The surface that this nanobody covered was a patch of helices and loops on the Nitrosopumilus output domain-containing protein from Thermococcus, where aromatic and aliphatic side chains lay beside positively charged arginines. All structures and binding effects described here were computed and would need to be confirmed by experiment.

The target sequence was: MMGEEILTILKGRYRFLRSVMDAIELTINRMGEESDPEKVYEIMKNFLGEFPTRRMLQEIADEKGLKIKVRTEEDAIAIIRHLQGL

The starting nanobody sequence was: EVQLVESGGGVVQPGGSLRLSCAASGFTFSDYAMNWYRQAAGIERELIAYIDEDGFTDYVDSVKGRFTISRDNSENTMYLQMNSLRAEDTGLYYCARTVGPSGFATKFGDGIDHWGQGTLVTVSS

The predicted pose of the binder on its target:
Amino acid sequence: MMGEEILTILKGRYRFLRSVMDAIELTINRMGEESDPEKVYEIMKNFLGEFPTRRMLQEIADEKGLKIKVRTEEDAIAIIRHLQGL
Amino acid sequence: EVQLVESGGGVVQPGGSLRLSCAASGFTFSDYAMNWYRQAAGIERELIAYIDEDGFTDYVDSVKGRFTISRDNSENTMYLQMNSLRAEDTGLYYCARTVGPSGFATKFGDGIDHWGQGTLVTVSS
């Protein structure tokens, strides 16, 4: 899971993203036994777009206090993998 | 009243270049992240380039290395320099303002509160 608390905070901060974030969560949950961070990234990318996905993951990393810049697809996938291990 | 007016579109051969401009008025331009979107025939308008208040830029992979977004806050104008144009770059190009200072925009325009009318770019052999 990407941390329900963090996603709730982001939905509140960016109210206009609530429907898109709900769709992402639903799609990931329908594939819930799927823990492949590359697939989670592709789902996010399909809804948000290439660099908006990296920006969203940067927001999540910042909320978690990680001192990491999310500049590449590899960075984004690594953050997702980290969140899934927690 | 917020206004965004694009210009610079036209017909160009593959490999050619064009420079688009977006003249902004009715708001404090330097406070907003700005975007370029592209709509090809038969598909949805999609985000292609982004520039924030501090000049940080990002691009979709299909235009990275060929297109350069820039802004001149003293002229309230955003630009898109398009080089190495391809037939698939044909479409209507929109200037778009991200909602609120330090906002967030998505692939299909979530987070955009104002759109220009678009300028047509045709890449034709």
């Amino acid at each position: 899971m990407m941390g329900e608390e963090i996603l709730t905070i982001l939905k509140g901060r960016y109210r206009f993203l609530r429907s898109v974030m709900d769709a992402i969560e639903l799609t990931i949950n329908r594939m819930g036994e799927e823990s492949d961070p590359e697939k989670v990234y592709e789902i996010m990318k399909n809804f948000l777009g290439e660099f908006p996905t990296r920006r969203m993951l940067q927001e999540i990393a910042d909320e978690k206090g990680l001192k990491i810049k999310v500049r590449t697809e590899e960075d984004a996938i690594a953050i997702i993998r980290h969140l899934q291990g927690l | 009243e917020v206004q965004l007016v694009e210009s610079g579109g036209g017909v160009v051969q593959p490999g050619g270049s064009l420079r688009l401009s977006c003249a902004a008025s009715g708001f404090t331009f330097s406070d907003y992240a700005m975007n370029w979107y592209r709509q090809a025939a038969g598909i949805e308008r999609e985000l292609i380039a982004y520039i924030d208040e501090d000049g940080f830029t990002d691009y979709v992979d299909s235009v990275k290395g060929r297109f350069t977004i820039s802004r001149d806050n003293s002229e309230n104008t955003m630009y898109l320099q398009m080089n190495s144009l391809r037939a698939e770059d044909t479409g209507l190009y929109y200037c778009a303002r991200t909602v609120g200072p330090s906002g967030f925009a998505t692939k299909f325009g979530d987070g955009i509160d104002h759109w220009g009318q678009g300028t047509l770019v045709t890449v034709s052999s």

Residues were numbered sequentially along each chain, without an antibody scheme. At the start, the binder's framework and CDR2 gathered around target Phe51, with polar links to target Arg54 and Arg55, while CDR3 reached target Tyr14, Leu17, Leu48 and Met56. Each round applied one or more swaps to the parent sequence, the best binder design up to that point, and was judged against it.

The first round changed proline 101 to glycine, glycine 103 to leucine and lysine 107 to tyrosine, all in CDR3. The proline had no lasting contact, the glycine grazed target Arg55, and the lysine lay against target Gly49 while hydrogen bonding, backbone to backbone, with Leu48. The variant was expected to be a far weaker binder. It could not be placed reliably on the target, perhaps because redistributing glycine and removing proline altered the loop's preferred shape.

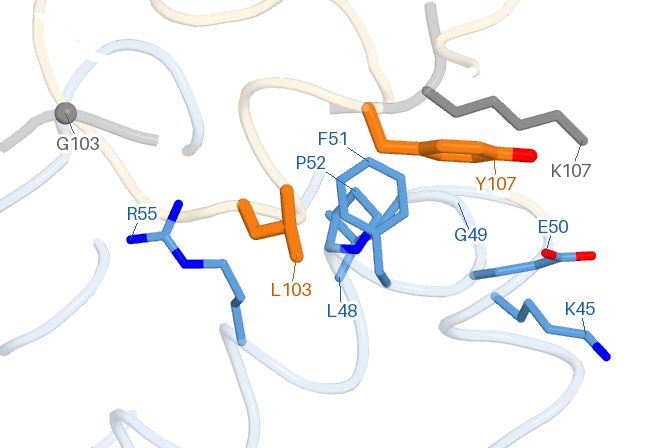
Lysine 107 to tyrosine and glycine 103 to leucine, overlaid on the parent's pose, with old side chains gray, new ones orange and target residues, including Leu48, Gly49 and Arg55, blue. Throughout, dashed lines are the polar contacts of just the one model drawn; a bond that most other predictions lack is treated as absent in the text.

The second round paired threonine 106 to glycine with lysine 107 to tyrosine, replacing two residues that engaged target Leu48. The modelled interface deteriorated sharply, leaving no dependable binding geometry. Glycine would remove the threonine's packing surface, although the tyrosine shared with the first round was also a plausible cause.

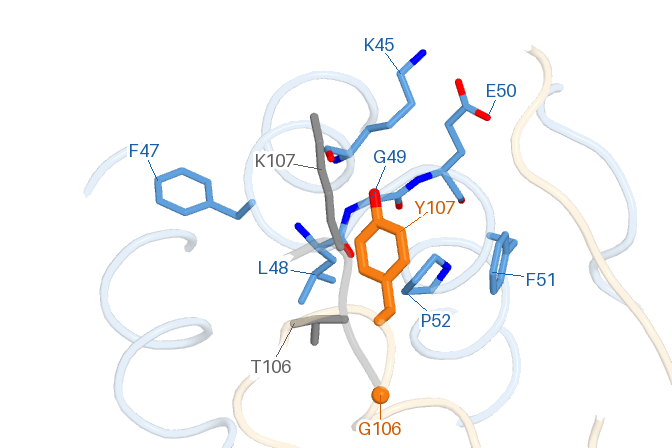
Threonine 106 to glycine and lysine 107 to tyrosine, overlaid on the parent's pose near target Leu48 and Gly49.

In the third round, the swaps were tyrosine 59 to phenylalanine and phenylalanine 104 to isoleucine. The former position, in CDR2, only skimmed target Glu50 and Phe51, whereas the latter sat among target Tyr14, Leu17, Pro52, Arg55 and Met56. The variant was predicted to bind more tightly and became the parent sequence. Binder Phe59 remained peripheral, and Ile104 kept all of its position's partners except Leu17. An aliphatic group may have fitted this largely hydrophobic pocket more comfortably, but neither swap was tested alone.

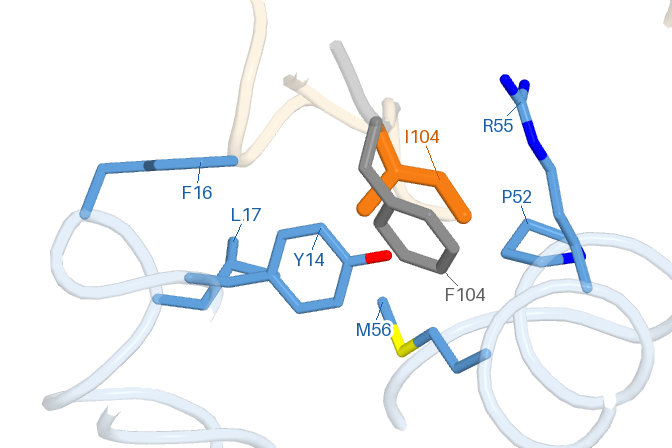
Phenylalanine 104 to isoleucine among target Tyr14, Leu17, Pro52, Arg55 and Met56.

The fourth round combined serine 102 to isoleucine, isoleucine 104 to tyrosine and lysine 107 to isoleucine. The serine brushed target Tyr14, the isoleucine occupied the pocket, and the lysine met target Leu48 and Gly49. Together the swaps were predicted to destabilize the complex severely. No credible bound arrangement emerged, possibly because tyrosine brought a hydroxyl into nonpolar surroundings or because the lysine was again missing.

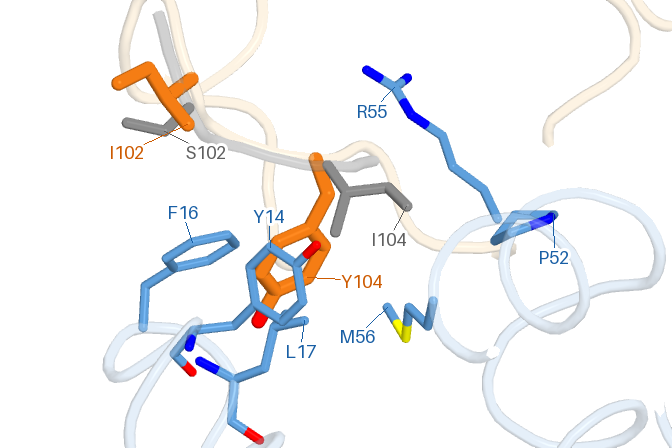
Isoleucine 104 to tyrosine and serine 102 to isoleucine, superimposed on the parent's pose beside target Tyr14 and Met56.

The fifth round changed isoleucine 104 to threonine in the pocket and glycine 111 to arginine at the edge of target Phe16 and Leu17. Much weaker binding was predicted, and the nanobody's position became uncertain. Threonine offers less hydrophobic surface than isoleucine, and arginine needs far more room than glycine, so either could have been responsible.

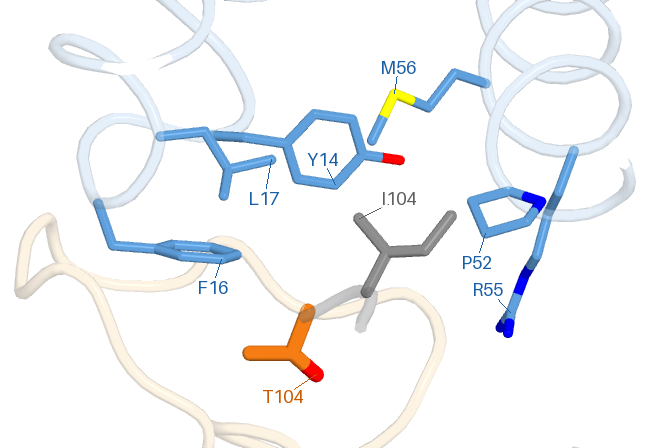
Isoleucine 104 to threonine, overlaid on the parent's pose among target Tyr14, Pro52 and Met56.

Phenylalanine 59 to isoleucine and glycine 111 to proline made up the sixth round. Both original residues made only glancing contact, the first with target Glu50 and Phe51, the second with target Phe16 and Leu17. The modelled interface deteriorated greatly, and no contacts could be assigned with confidence. Proline may have forbidden a backbone conformation that glycine allowed in CDR3.

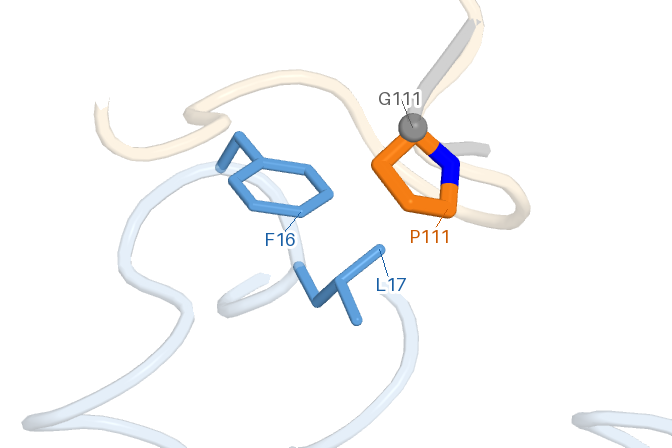
Glycine 111 to proline, superimposed on the parent's pose beside target Phe16 and Leu17.

The seventh round changed isoleucine 104 to leucine in the pocket, aspartate 110 to lysine and glycine 111 to aspartate. The aspartate had rested on target Leu17, which the glycine also grazed. This design was expected to be a much weaker binder and lacked a well-defined placement. Since leucine was a conservative replacement, the rearranged charges or the loss of glycine seemed likelier causes.

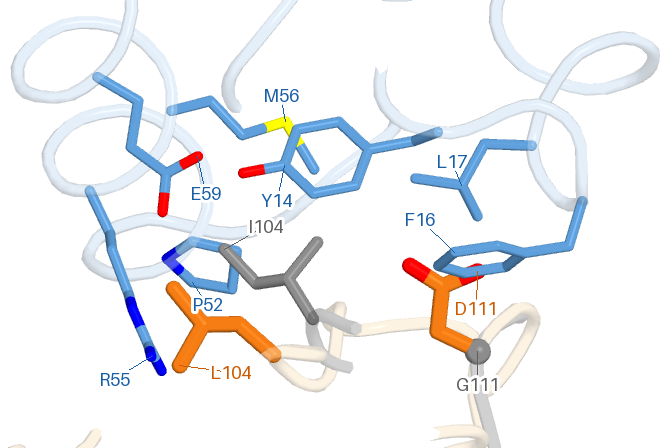
Isoleucine 104 to leucine and glycine 111 to aspartate, overlaid on the parent's pose near target Tyr14, Phe16 and Leu17.

The eighth round brought tyrosine 50 to phenylalanine, isoleucine 104 to methionine and phenylalanine 108 to tyrosine. The tyrosine lay against target Phe51 and Arg55 and hydrogen bonded to the latter, the isoleucine sat in the pocket, and the phenylalanine skimmed target Asn46 and Phe47. The modelled interface improved, and all three swaps were carried forward. Binder Phe50 kept its packing without the hydrogen bond, Met104 contacted target Tyr14, Arg55 and Met56, and position 108 stayed marginal. Binder Lys107 gained packing against target Leu48, while binder Asp110 left target Leu17. Flexible methionine may have adapted well to the pocket, though its contribution was not isolated.

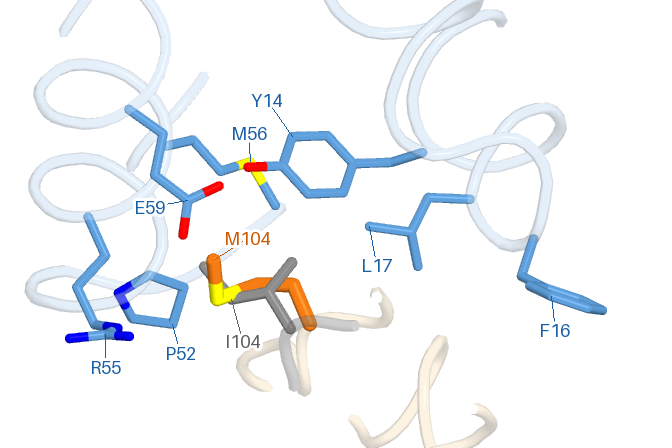
Isoleucine 104 to methionine among target Tyr14, Arg55 and Met56.

The ninth round changed aspartate 52 to serine, phenylalanine 59 to tyrosine and tyrosine 108 to phenylalanine. These positions lightly touched the target at Arg55, at Phe51, and at Asn46 and Phe47, respectively. Predicted binding was essentially unchanged, and the parent sequence was retained. The serine made no persistent contact, both rings stayed peripheral, and binder Lys107 lost its packing against target Leu48. Restoring both starting aromatics at little apparent cost suggested that the earlier gains owed more to binder positions 50 and 104.

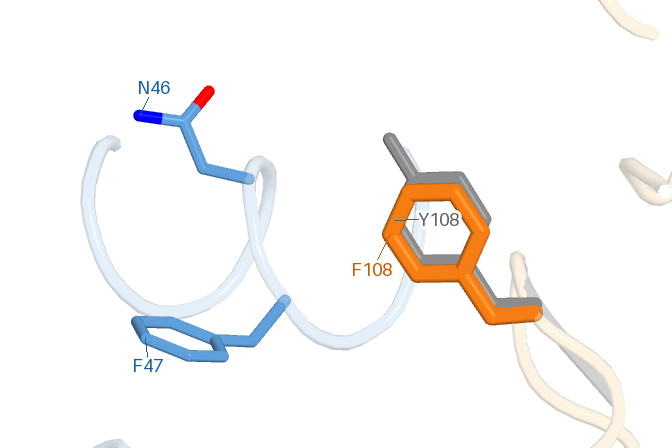
Tyrosine 108 to phenylalanine beside target Asn46 and Phe47.

The tenth round made a single swap, aspartate 110 to leucine, at a residue that now rested on target Val20. It was predicted to destabilize the complex markedly. The leucine reached both Leu17 and Val20 on the target, but binder Thr106 and Lys107 stopped packing against target Leu48. The added hydrophobic contact apparently came at the expense of the neighbouring stretch of CDR3.

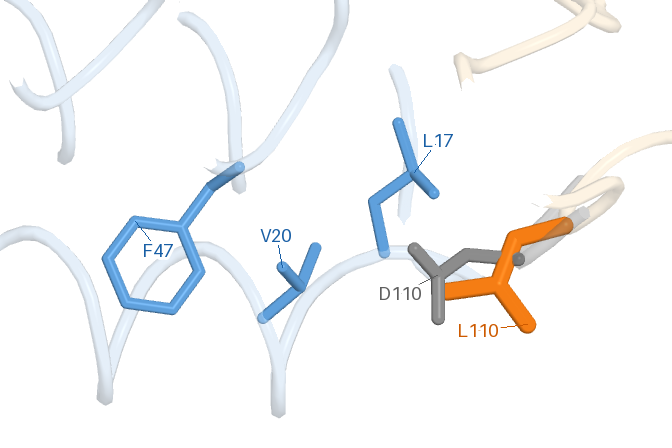
Aspartate 110 to leucine near target Leu17, Val20 and Phe47.

The eleventh round combined aspartate 52 to tyrosine, valine 99 to alanine and lysine 107 to arginine. On the target, the aspartate grazed Arg55, the valine leaned on Phe16, and the lysine held Leu48 and Gly49. The variant was predicted to bind far more weakly, with no trustworthy orientation. Keeping a positive charge at position 107 was therefore not enough in this combination, where reduced packing from alanine or crowding by tyrosine may have mattered.

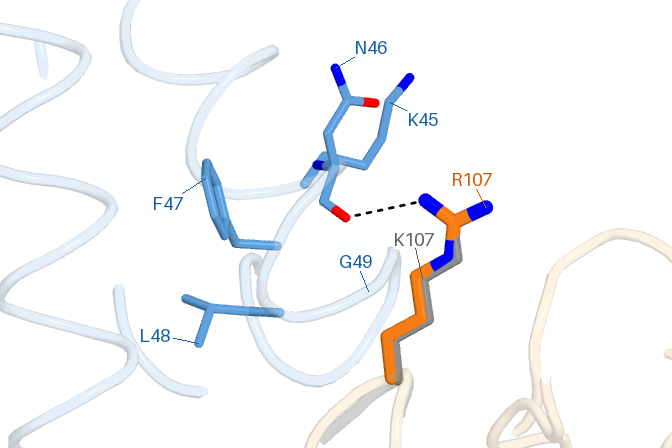
Lysine 107 to arginine beside target Phe47, Leu48 and Gly49.

In the twelfth round, phenylalanine 50 to tryptophan accompanied lysine 107 to isoleucine and aspartate 110 to leucine. The ring had covered target Phe51 and Arg55, the lysine Leu48 and Gly49, and the aspartate Val20. A far weaker binder was expected, and no convincing complex was obtained. The leucine had already been unfavorable alone, so the other two swaps could not be judged separately.

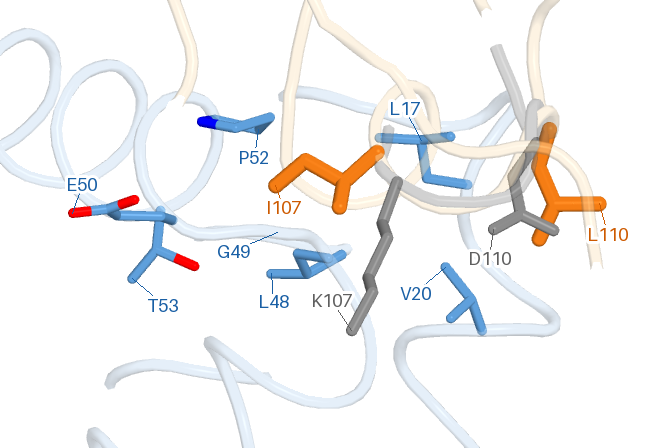
Lysine 107 to isoleucine and aspartate 110 to leucine, superimposed on the parent's pose near target Val20 and Leu48.

The thirteenth round changed phenylalanine 56 to aspartate, at a CDR2 position with no sustained target contact. The swap was predicted to stabilize the complex greatly and entered the parent sequence. The new aspartate formed a salt bridge with target Arg55, which also gained a backbone hydrogen bond from binder Thr57, and both packing and a salt bridge from binder Asp58. The close approach of like charges between binder Asp61 and target Glu50 disappeared. The carboxylate probably helped to organize CDR2 around the positively charged arginine.

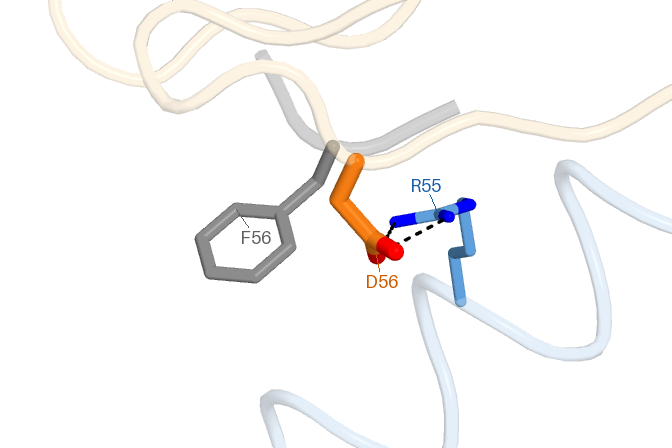
Phenylalanine 56 to aspartate beside target Arg55.

The fourteenth round paired phenylalanine 50 to glutamate with valine 99 to phenylalanine, replacing the ring against target Phe51 and Arg55 and the valine against target Phe16. The modelled interface deteriorated substantially. Binder Phe99 still met Phe16, and the glutamate touched Phe51 and formed a salt bridge with Arg55. However, binder Asp56 and Thr57 lost their bonds to that arginine, binder Asp58 lost its bridge to target Arg54, and binder Asp61 returned to the like-charged target Glu50. The extra acid seemed to compete with an existing network.

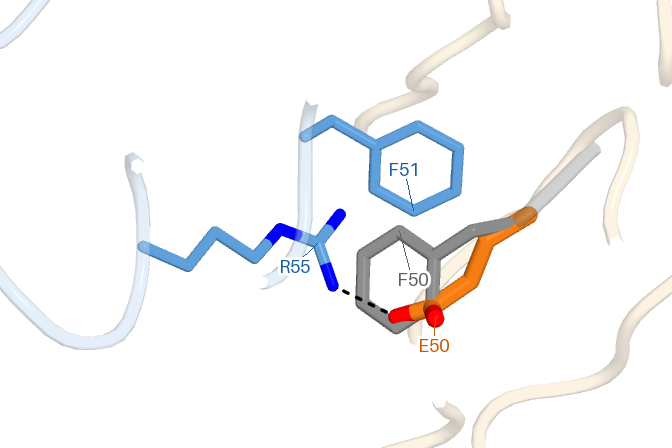
Phenylalanine 50 to glutamate beside target Phe51 and Arg55.

The fifteenth round changed glycine 111 to aspartate and isoleucine 112 to tryptophan. Both residues had brushed target Phe16, and the glycine also Leu17. The variant was predicted to bind much more weakly and could not be positioned with confidence. Charge and bulk were plausibly hard to accommodate so near these hydrophobic side chains.

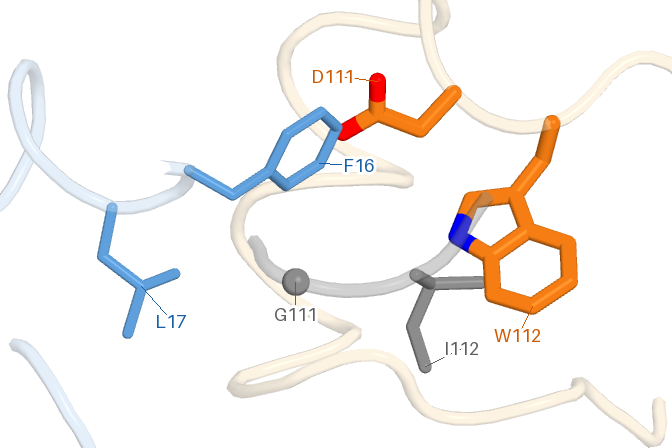
Glycine 111 to aspartate and isoleucine 112 to tryptophan, overlaid on the parent's pose beside target Phe16 and Leu17.

The sixteenth round combined threonine 57 to leucine, serine 102 to asparagine and methionine 104 to phenylalanine. The threonine and serine made backbone hydrogen bonds to target Arg55 and Arg13, respectively, and the methionine occupied the pocket. The swaps were predicted to destabilize the complex strongly. Both hydrogen bonds vanished, binder Asp58 lost its hold on target Arg55, and binder Asp61 again approached target Glu50. The phenylalanine added contacts with target Leu17 and Pro52, but broader packing apparently could not offset the lost polar interactions.

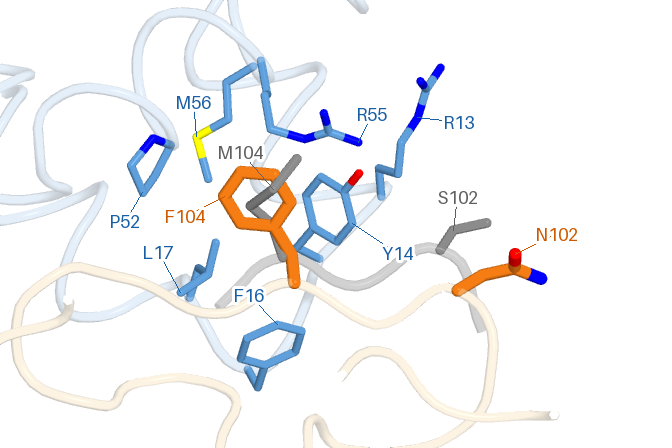
Methionine 104 to phenylalanine and serine 102 to asparagine near target Arg13, Tyr14 and Arg55.

The best design overall came from the thirteenth round and was expected to be a far stronger binder than the start, from which it differed by Phe50, Asp56, Phe59, Met104 and Tyr108.

Its sequence was: EVQLVESGGGVVQPGGSLRLSCAASGFTFSDYAMNWYRQAAGIERELIAFIDEDGDTDFVDSVKGRFTISRDNSENTMYLQMNSLRAEDTGLYYCARTVGPSGMATKYGDGIDHWGQGTLVTVSS

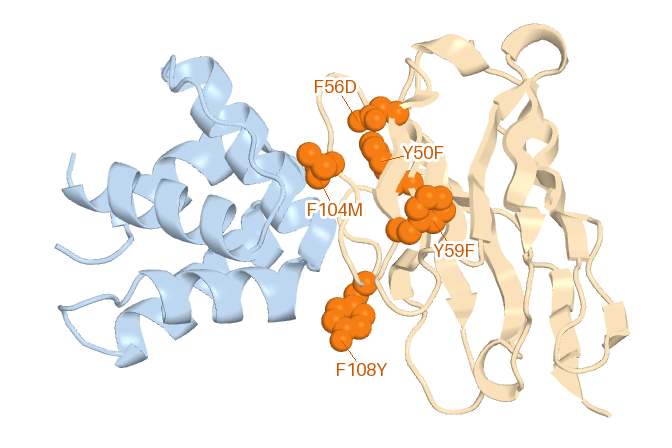
The whole final complex, with the target pale blue, the binder pale orange and side chains differing from the start as orange spheres.

The predictions favored a binder that combined hydrophobic packing with carefully placed acids. The clearest preference was for aspartate at binder position 56, which joined Thr57 and Asp58 around target Arg55, with Asp58 also bridging to target Arg54. Binder Leu47, Phe50 and Val60 supplied nonpolar cover for target Phe51. In CDR3, the favored designs placed methionine or isoleucine at position 104 against target Tyr14 and Met56, and kept Val99 on target Phe16 and Thr106 and Lys107 on target Leu48. Binder positions 59 and 108 appeared to accept either phenylalanine or tyrosine.

The predictions disfavored leucine in place of binder Asp110 and every variant that replaced Lys107 or Gly111, although those two were never changed alone. With the same caveat, they argued against glutamate at position 50 and hydroxyl-bearing side chains at 104. An added contact was not favored when it displaced the CDR2 network on the target's arginines or loosened CDR3 from target Leu48.